# Substitutions in a nanobody designed against an HPt domain-containing protein

The target was an HPt domain-containing protein from Campylobacterota.

Target sequence: MNNKIDLQTIADELDFDLEDVEMLVEVFLSEANKSLESLKKAVDANNLEDIFKYAHSIKGSASNLTLQEISNTAKKIEDNARKNSVFDYKTTFEILKQLIDNIKI

Starting nanobody (numbered sequentially, not by an antibody scheme): QVQLQESGGGLVQAGGSLRLSCAASGSVKIPLQTGWYRQAPGKLRELVAAIDIILSKEYADSVKGRFTISRDNAKNTVYLQMNSLKAEDTAVYYCNAVGRRRSGDADYWGQGTQVTVSS

Here is the predicted structure of the unmutated complex.
């Protein structure tokens, strides 16, 4: 698959050493997977407040690492939960999960 | 090239709350880590709380459950919400930002803000 993270491009974008970026991405994955577990439960329960909370968390950390697809996908979930819109949270969650699962260090 | 300005310190009764702010200015890139350290008279400076660029948080054991660190990227500001304050929290609180090592940026320190917790 072509979804491999390019750690060197992130390092160049953020002006960090590659080693720092590797560590940051590892921490991101650990935290994001915890948030994904909570987000899934919130989506299954249609709990908009928790959907917003956990999507917001993933969006913020992904944005700061320039993980744009992940950040944009989390933002869609966050924005729709904030607005209480008619929105396919389940499908969008699965896309978000797949994007995160595709990150290989 | 980055300047850190602390605010929000002061005198507060035990059990009370304060919110410290650390505003960054200058050529501001989000640092690897921003943290709050404190130093009481006759003691070494110690880490209180830190938040990294991906918003992962770390707390000293003595403040867990009472203090919360957060970051507002739009304002380039890091906050320390201090609840259930105790006399032993009395110290000068310093903001620190860890510079980006690849560019050779130095670490940055604020001037400090006094927090005094009275009985």
């Amino acid at each position: 698959m072509n979804n491999k993270i390019d750690l060197q491009t992130i390092a160049d974008e953020l002006d960090f050493d590659l080693e720092d970026v590797e560590m940051l991405v590892e921490v991101f994955l650990s935290e994001a997977n915890k948030s994904l577990e909570s987000l899934k439960k919130a989506v299954d329960a249609n709990n908009l407040e928790d959907i917003f909370k956990y999507a917001h968390s993933i969006k913020g950390s992904a944005s700061n690492l320039t993980l744009q697809e992940i950040s944009n996908t989390a933002k869609k979930i966050e924005d729709n939960a904030r607005k209480n819109s008619v929105f396919d949270y389940k499908t969008t969650f699965e896309i978000l999960k797949q994007l995160i699962d595709n990150i290989k260090i | 090239q980055v300047q850190l300005q602390e605010s929000g310190g002061g005198l507060v009764q035990a059990g009370g709350s304060l919110r410290l702010s650390c505003a960054a200015s200058g050529s501001v890139k989000i640092p690897l880590q921003t943290g709050w350290y404190r130093q009481a008279p006759g003691k070494l400076r110690e880490l209180v709380a830190a938040i990294d660029i991906i918003l992962s948080k770390e707390y000293a054991d003595s403040v867990k459950g009472r203090f919360t660190i957060s970051r507002d990227n739009a304002k380039n500001t890091v906050y320390l919400q201090m609840n259930s304050l105790k006399a032993e929290d009395t110290a000068v609180y310093y903001c620190n930002a860890v510079g980006r090592r690849r560019s050779g940026d130095a670490d940055y320190w604020g001037q400090g803000t006094q927090v005094t917790v009275s009985s």

All structures and outcomes described here are computed predictions that have not been verified by measurement.

Trial 1. After I53L and I54V in CDR2, the binder was predicted to hold the target about as tightly as the starting design did. L53 kept its packing against target F16 and L24 and its backbone hydrogen bond to N64, and added packing against N64 and L65. V54 still met target V27, F28 and L65 and also reached L24. This largely nonpolar surface appeared to accept either aliphatic pair, and the starting design was retained.

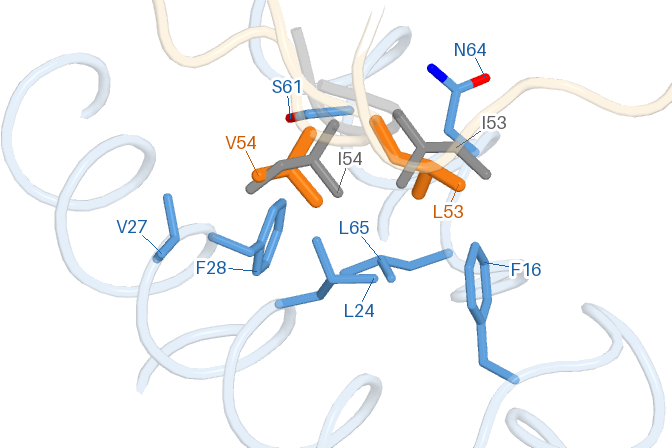
I53L and I54V near target F16, L24, F28 and L65, with old side chains gray, new ones orange and target residues blue. The close-ups each come from a single predicted structure, whose polar contacts are dashed; the text follows the consensus of the predictions, so the two can differ.

Trial 2. With R101M and R102G in CDR3, predicted binding suffered greatly. R101 had formed a salt bridge with target D20, while R102 had paired with target D12, hydrogen-bonded to the A11 backbone and lain along D15, F16 and D17. The variant could not be placed reliably, plausibly because two positive charges facing an acidic surface were removed together.

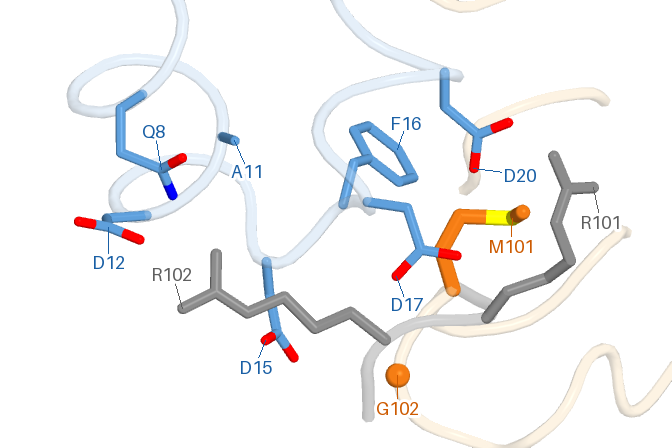
R101M and R102G, overlaid on the earlier pose, near target D12, D15 and D20.

Trial 3. The I53N/S103T variant's predicted affinity decreased sharply, and no dependable complex emerged. Binder I53 had rested on target F16 and L24, whereas S103 in CDR3 had only grazed target D15. A polar amide would suit those nonpolar side chains poorly, although the two substitutions were not separated.

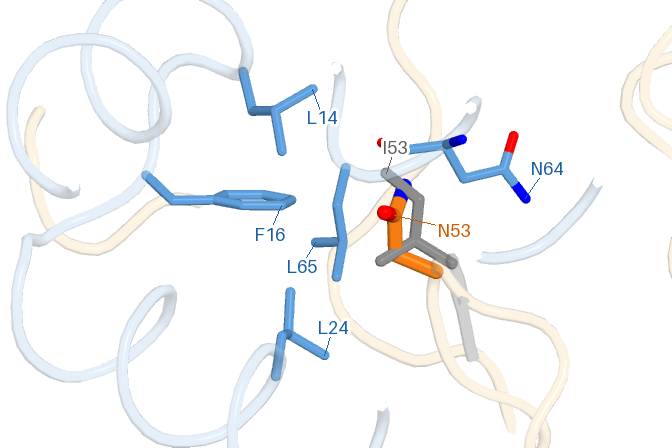
I53N beside target F16, L24 and N64.

Trial 4. After I54Y and S56K in CDR2, the binder was expected to hold on far more loosely than the best design so far, and its position became uncertain. I54 had sat against target V27, F28 and L65, where tyrosine may be too bulky. S56 had only brushed target V27 and E31, and any attraction between lysine and E31 evidently did not compensate.

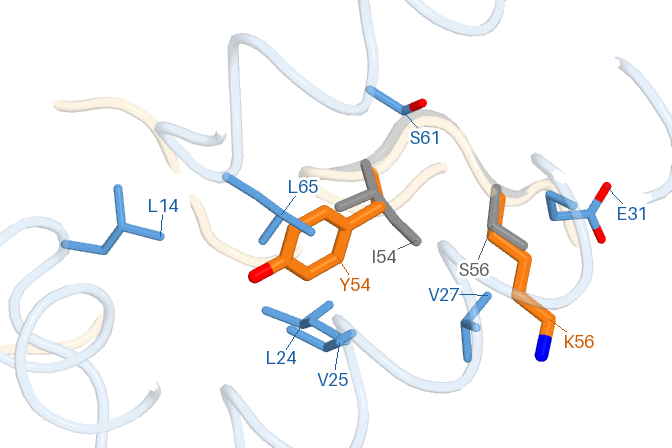
I54Y and S56K, overlaid on the earlier pose, near target V27, E31 and L65.

Trial 5. With D52I and I54G in CDR2, computed binding suffered, and the binding mode was unresolved. Binder D52 had made no lasting contact with the target. Glycine removed the side chain that had met target V27, F28 and L65, a plausible cost, though either substitution might also have altered the loop's shape.

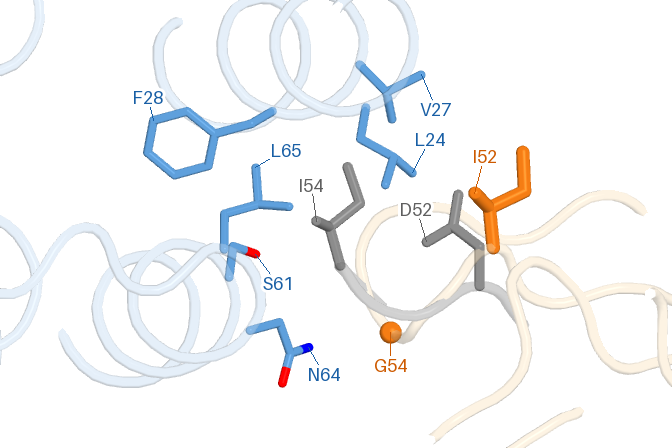
D52I and I54G with target V27, F28 and L65.

Trial 6. The I54W/S103A variant's modelled affinity fell steeply, with no well-defined complex. Binder S103 had been marginal to the interface, while I54 had fitted among the target's helical residues V27, F28 and L65. As with tyrosine, a large ring may have exceeded the room there.

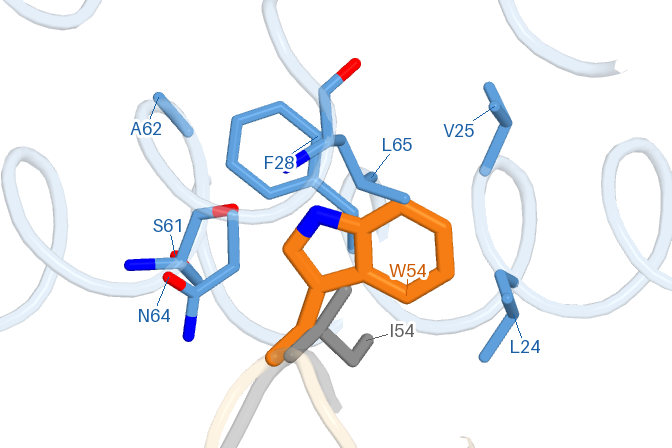
I54W, overlaid on the earlier pose, near target L24, F28 and L65.

Trial 7. After L32V in CDR1 and S103Q in CDR3, the binder's predicted hold was much looser than that of the best design so far, and no reliable placement was found. L32 had packed against target F16 and L24, which the shorter valine may have struggled to reach. An effect of the glutamine near target D15 could not be excluded.

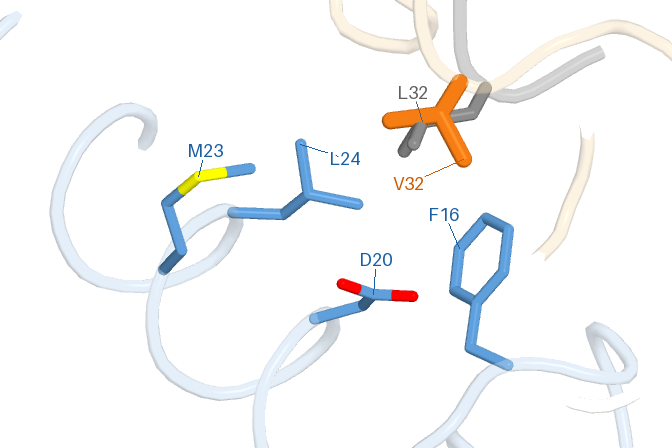
L32V facing target F16, D20, M23 and L24.

Trial 8. With K29Y and I30Y in CDR1, predicted binding deteriorated severely. K29 had formed a salt bridge with target D15, and I30 had lightly touched target F16 and N64. Lost charge or added bulk could have been responsible, but the new complex was too uncertain to tell.

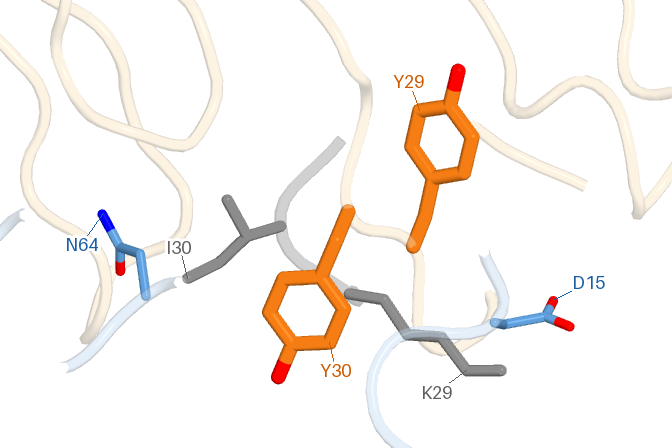
K29Y and I30Y near target D15 and N64.

Trial 9. The L55G/R102K variant's computed affinity decreased. Glycine gave up the contact of binder L55 with target G60. K102 kept the salt bridge with target D12 and packing against D15 and F16, but lost the D17 contact and the hydrogen bond to the A11 backbone, suggesting that lysine only partly replaced arginine's broader hydrogen-bonding group. Framework N73 also lost its hydrogen bond to target N64.

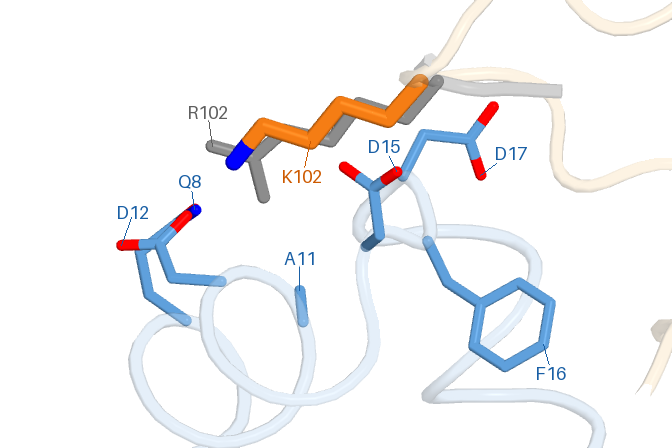
R102K beside target A11, D12, D15 and F16.

Trial 10. After L32F and I54V, the binder was predicted to hold the target more tightly than the best design so far. F32 retained target F16 and L24 and extended to D20 and M23, while V54 added target L24 to V27, F28 and L65. Binder I53 gained packing against target N64, binder L55 reached target S61, and binder R101 hydrogen-bonded to the target's L14 backbone. Broader coverage of the helix by the ring may have helped, although neither substitution was tested alone. Both were carried forward.

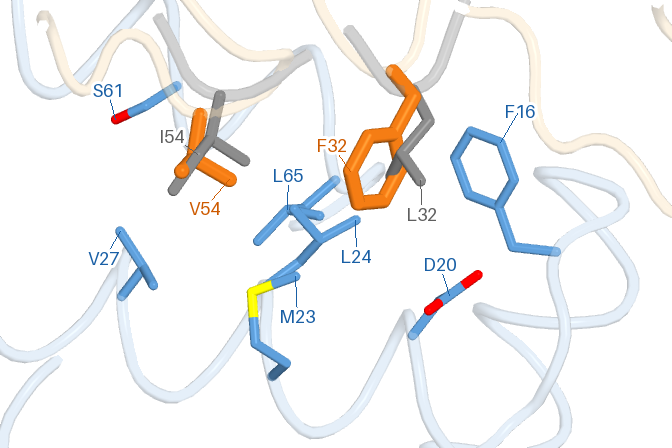
L32F and I54V against target F16, M23, L24 and V27.

Trial 11. With I53L in CDR2 and D105P in CDR3, predicted binding improved, and both joined the best design so far. L53 preserved the isoleucine's contacts and added target L65. Binder R100 gained packing against target F16, while R102 lost a hydrogen bond to that residue's backbone. Position 105 had no stable target contact before or after, but proline might have stiffened CDR3, and it removed a negative charge from a loop facing acidic residues. The individual contributions remained unknown.

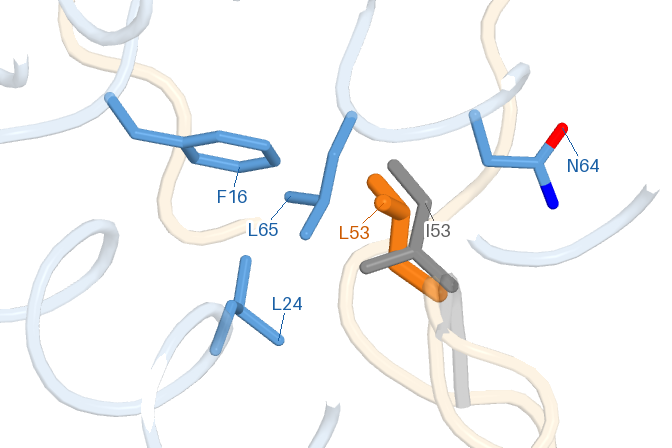
I53L among target F16, L24, N64 and L65.

Trial 12. The G99Y/R101L variant's predicted affinity dropped substantially. In CDR3, G99 had skimmed target F16, and tyrosine found no lasting contact. R101 had packed against target D15 and F16 and bonded to the L14 backbone, whereas leucine only brushed them. Binder R100 lost target F16, and binder R102 and S103 lost a salt bridge and a backbone hydrogen bond, respectively, with target D15, suggesting a wider disturbance of the loop.

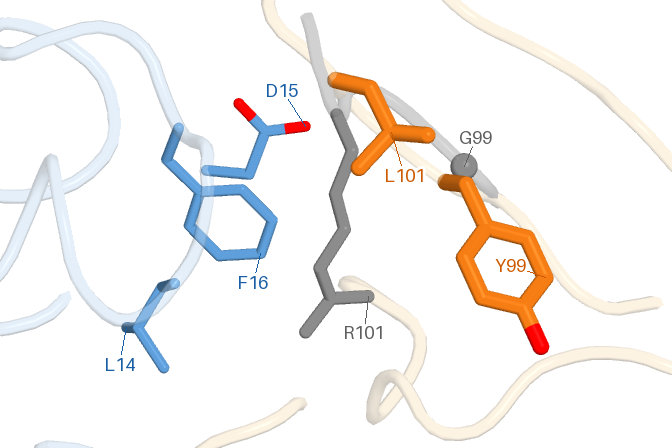
G99Y and R101L near target L14, D15 and F16.

Trial 13. After D52T and R101S, the modelled hold was about as tight as that of the best design so far, which was retained. T52 gave up only a faint contact with target V27. S101 traded arginine's packing and its bond to target L14 for a hydrogen bond to D15. Binder K29, L53 and R102 gained contacts with target D15, L14 and the F16 backbone, respectively, which may have offset the loss.

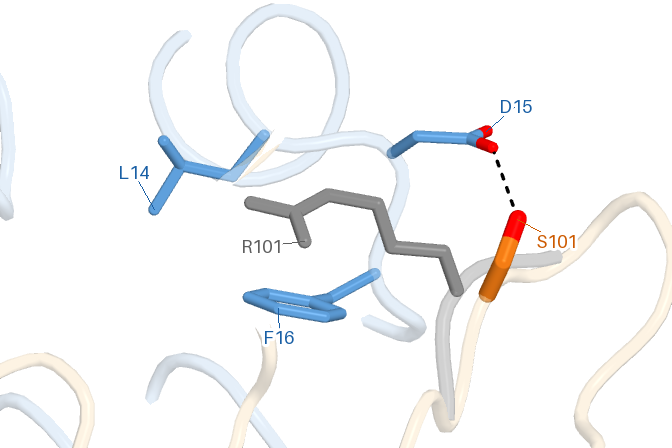
R101S beside target L14, D15 and F16.

Trial 14. With L53V and S56E, computed binding suffered heavily. The shorter V53 no longer reached target L65, and E56 packed against target V27 and E31, bringing two negative charges together. Binder V54 also lost target F28, and binder R101 lost its hold on target L14 and F16. Repulsion and poorer packing were both plausible causes.

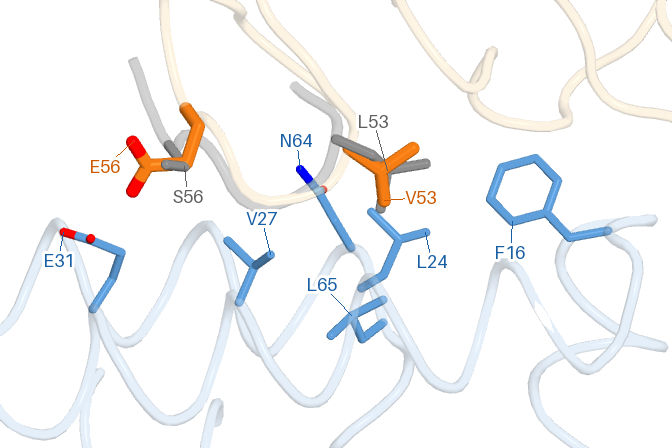
L53V and S56E near target V27, E31 and L65.

Trial 15. The L55T/R101Y variant's expected affinity decreased greatly. L55 had lain against target G60 and S61, while threonine only grazed target S57 and S61. Y101 still covered target D15 and F16 but lacked the bond to L14, and binder R100 lost its F16 packing. Weaker contact from CDR2 and CDR3 together may explain the decline.

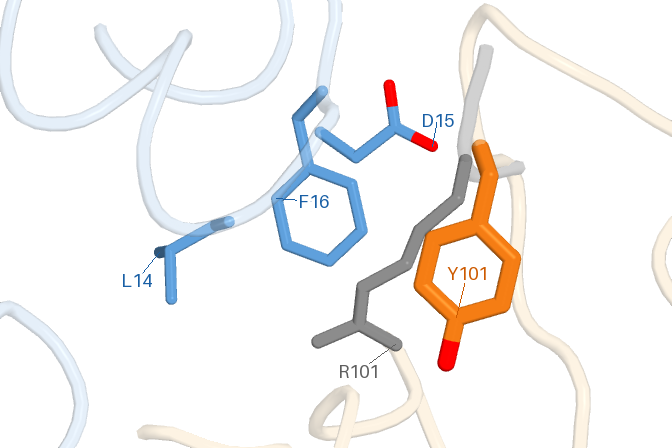
R101Y beside target L14, D15 and F16.

Trial 16. After S56G and G99S, the binder was predicted to hold on more loosely than the best design so far. Both positions stayed peripheral, 56 near target V27 and E31 and 99 near target F16. Binder V54 gained target S61, but binder I30 and N73 lost their contacts with target N64, and binder L55 lost target G60. Altered backbone flexibility may have shifted the loops.

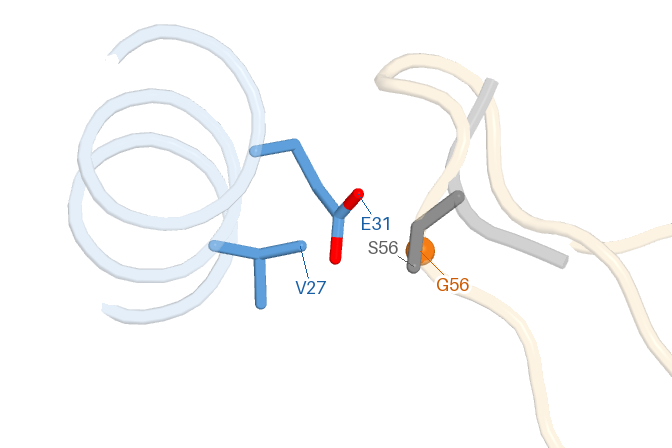
S56G near target V27 and E31.

Trial 17. With S56A and G99S, modelled binding suffered. A56 packed against target E31, S99 remained at the edge of target F16, and binder R100 lost its packing there. Both this trial and the previous one added serine at 99 and removed it at 56, so neither change was isolated, and the contacts offered little explanation.

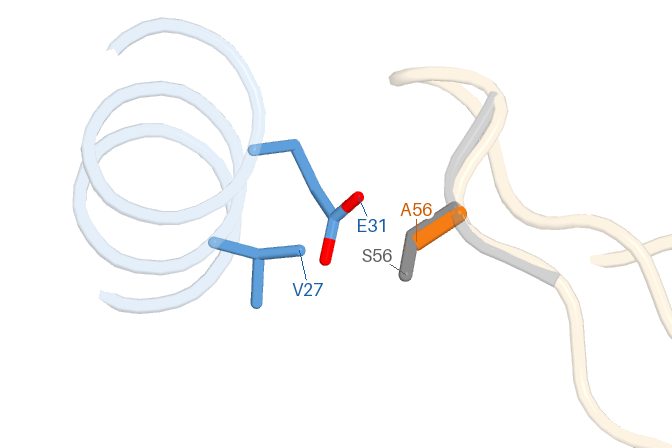
S56A near target V27 and E31.

Trial 18. The V54G/S103D variant's predicted affinity fell sharply, leaving no trustworthy complex. V54 had contacted target L24, V27, F28 and L65, and S103 by this stage made hydrogen bonds to target D15. Glycine probably left the nonpolar patch uncovered, while aspartate could have repelled D15.

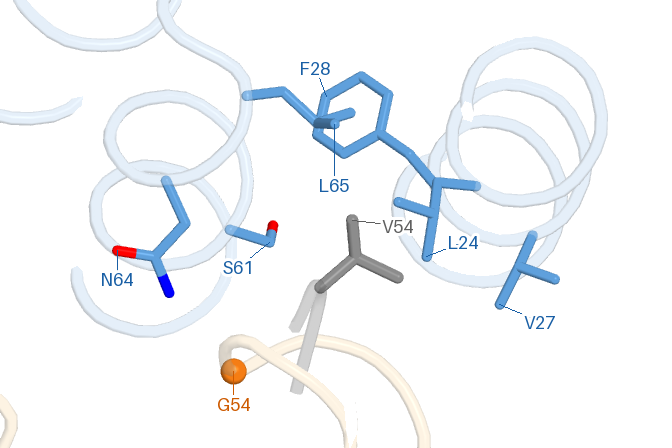
V54G, overlaid on the earlier pose, near target L24, V27, F28 and L65.

Trial 19. After L53Q and V54L, the computed hold was far looser than that of the best design so far, and the binder had no well-supported position. Together, L53 and V54 had covered target F16, L24, V27, F28, N64 and L65. Glutamine's polarity may have suited this surface poorly, and leucine at 54 may have fitted less well than beta-branched valine or isoleucine.

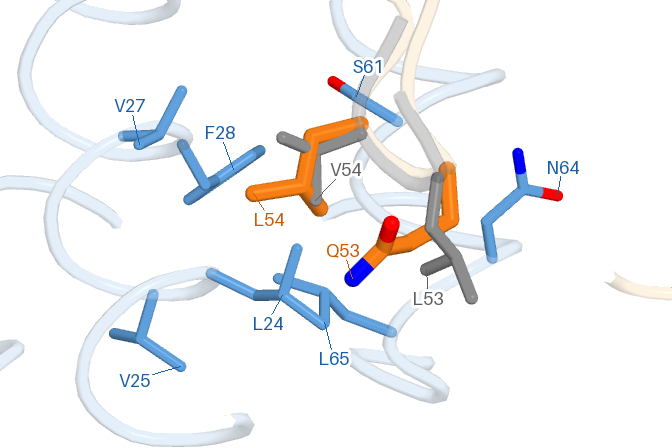
L53Q and V54L, overlaid on the earlier pose, near target L24, F28 and L65.

The best design overall came from trial 11. It carried L32F, I53L, I54V and D105P and was predicted to bind far better than the starting nanobody.

Final sequence: QVQLQESGGGLVQAGGSLRLSCAASGSVKIPFQTGWYRQAPGKLRELVAAIDLVLSKEYADSVKGRFTISRDNAKNTVYLQMNSLKAEDTAVYYCNAVGRRRSGPADYWGQGTQVTVSS

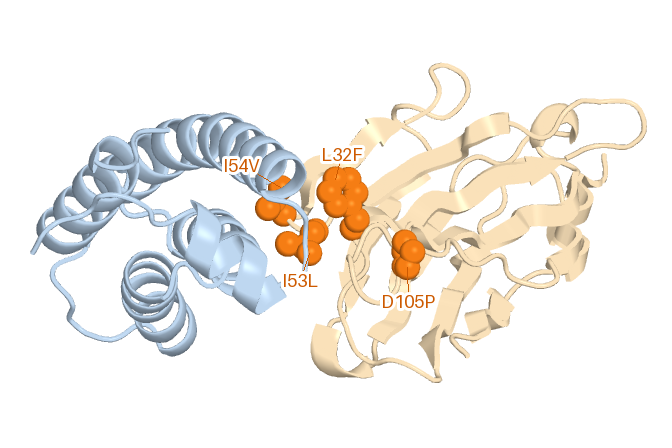
The final complex, with the target pale blue, the binder pale orange and side chains that differ from the start as orange spheres.

The predictions favored a binder with well-fitted nonpolar side chains against the target's helices. These were phenylalanine at 32 against target F16, M23 and L24, leucine at 53 reaching target L65, a compact branched residue at 54 against target V27 and F28, and leucine at 55 over target G60 and S61. Target N64 took hydrogen bonds from framework N73 and the backbone of binder L53.

Along the target's acidic stretch, the predictions favored positive charge and hydrogen bond donors in CDR3. Binder R102 paired with target D12 and D15, binder R100 paired with target D20, and binder S103 bonded to target D15. Position 101 accepted arginine or, alongside D52T, serine.

Because substitutions came in pairs, the features to avoid remained inferences. The predictions disfavored binders with polar amides at 53, glycine or large rings at 54, shorter side chains at 32 or 55, hydrophobic replacements at 101, loss of G99 or R102, or acidic residues facing target E31 or D15.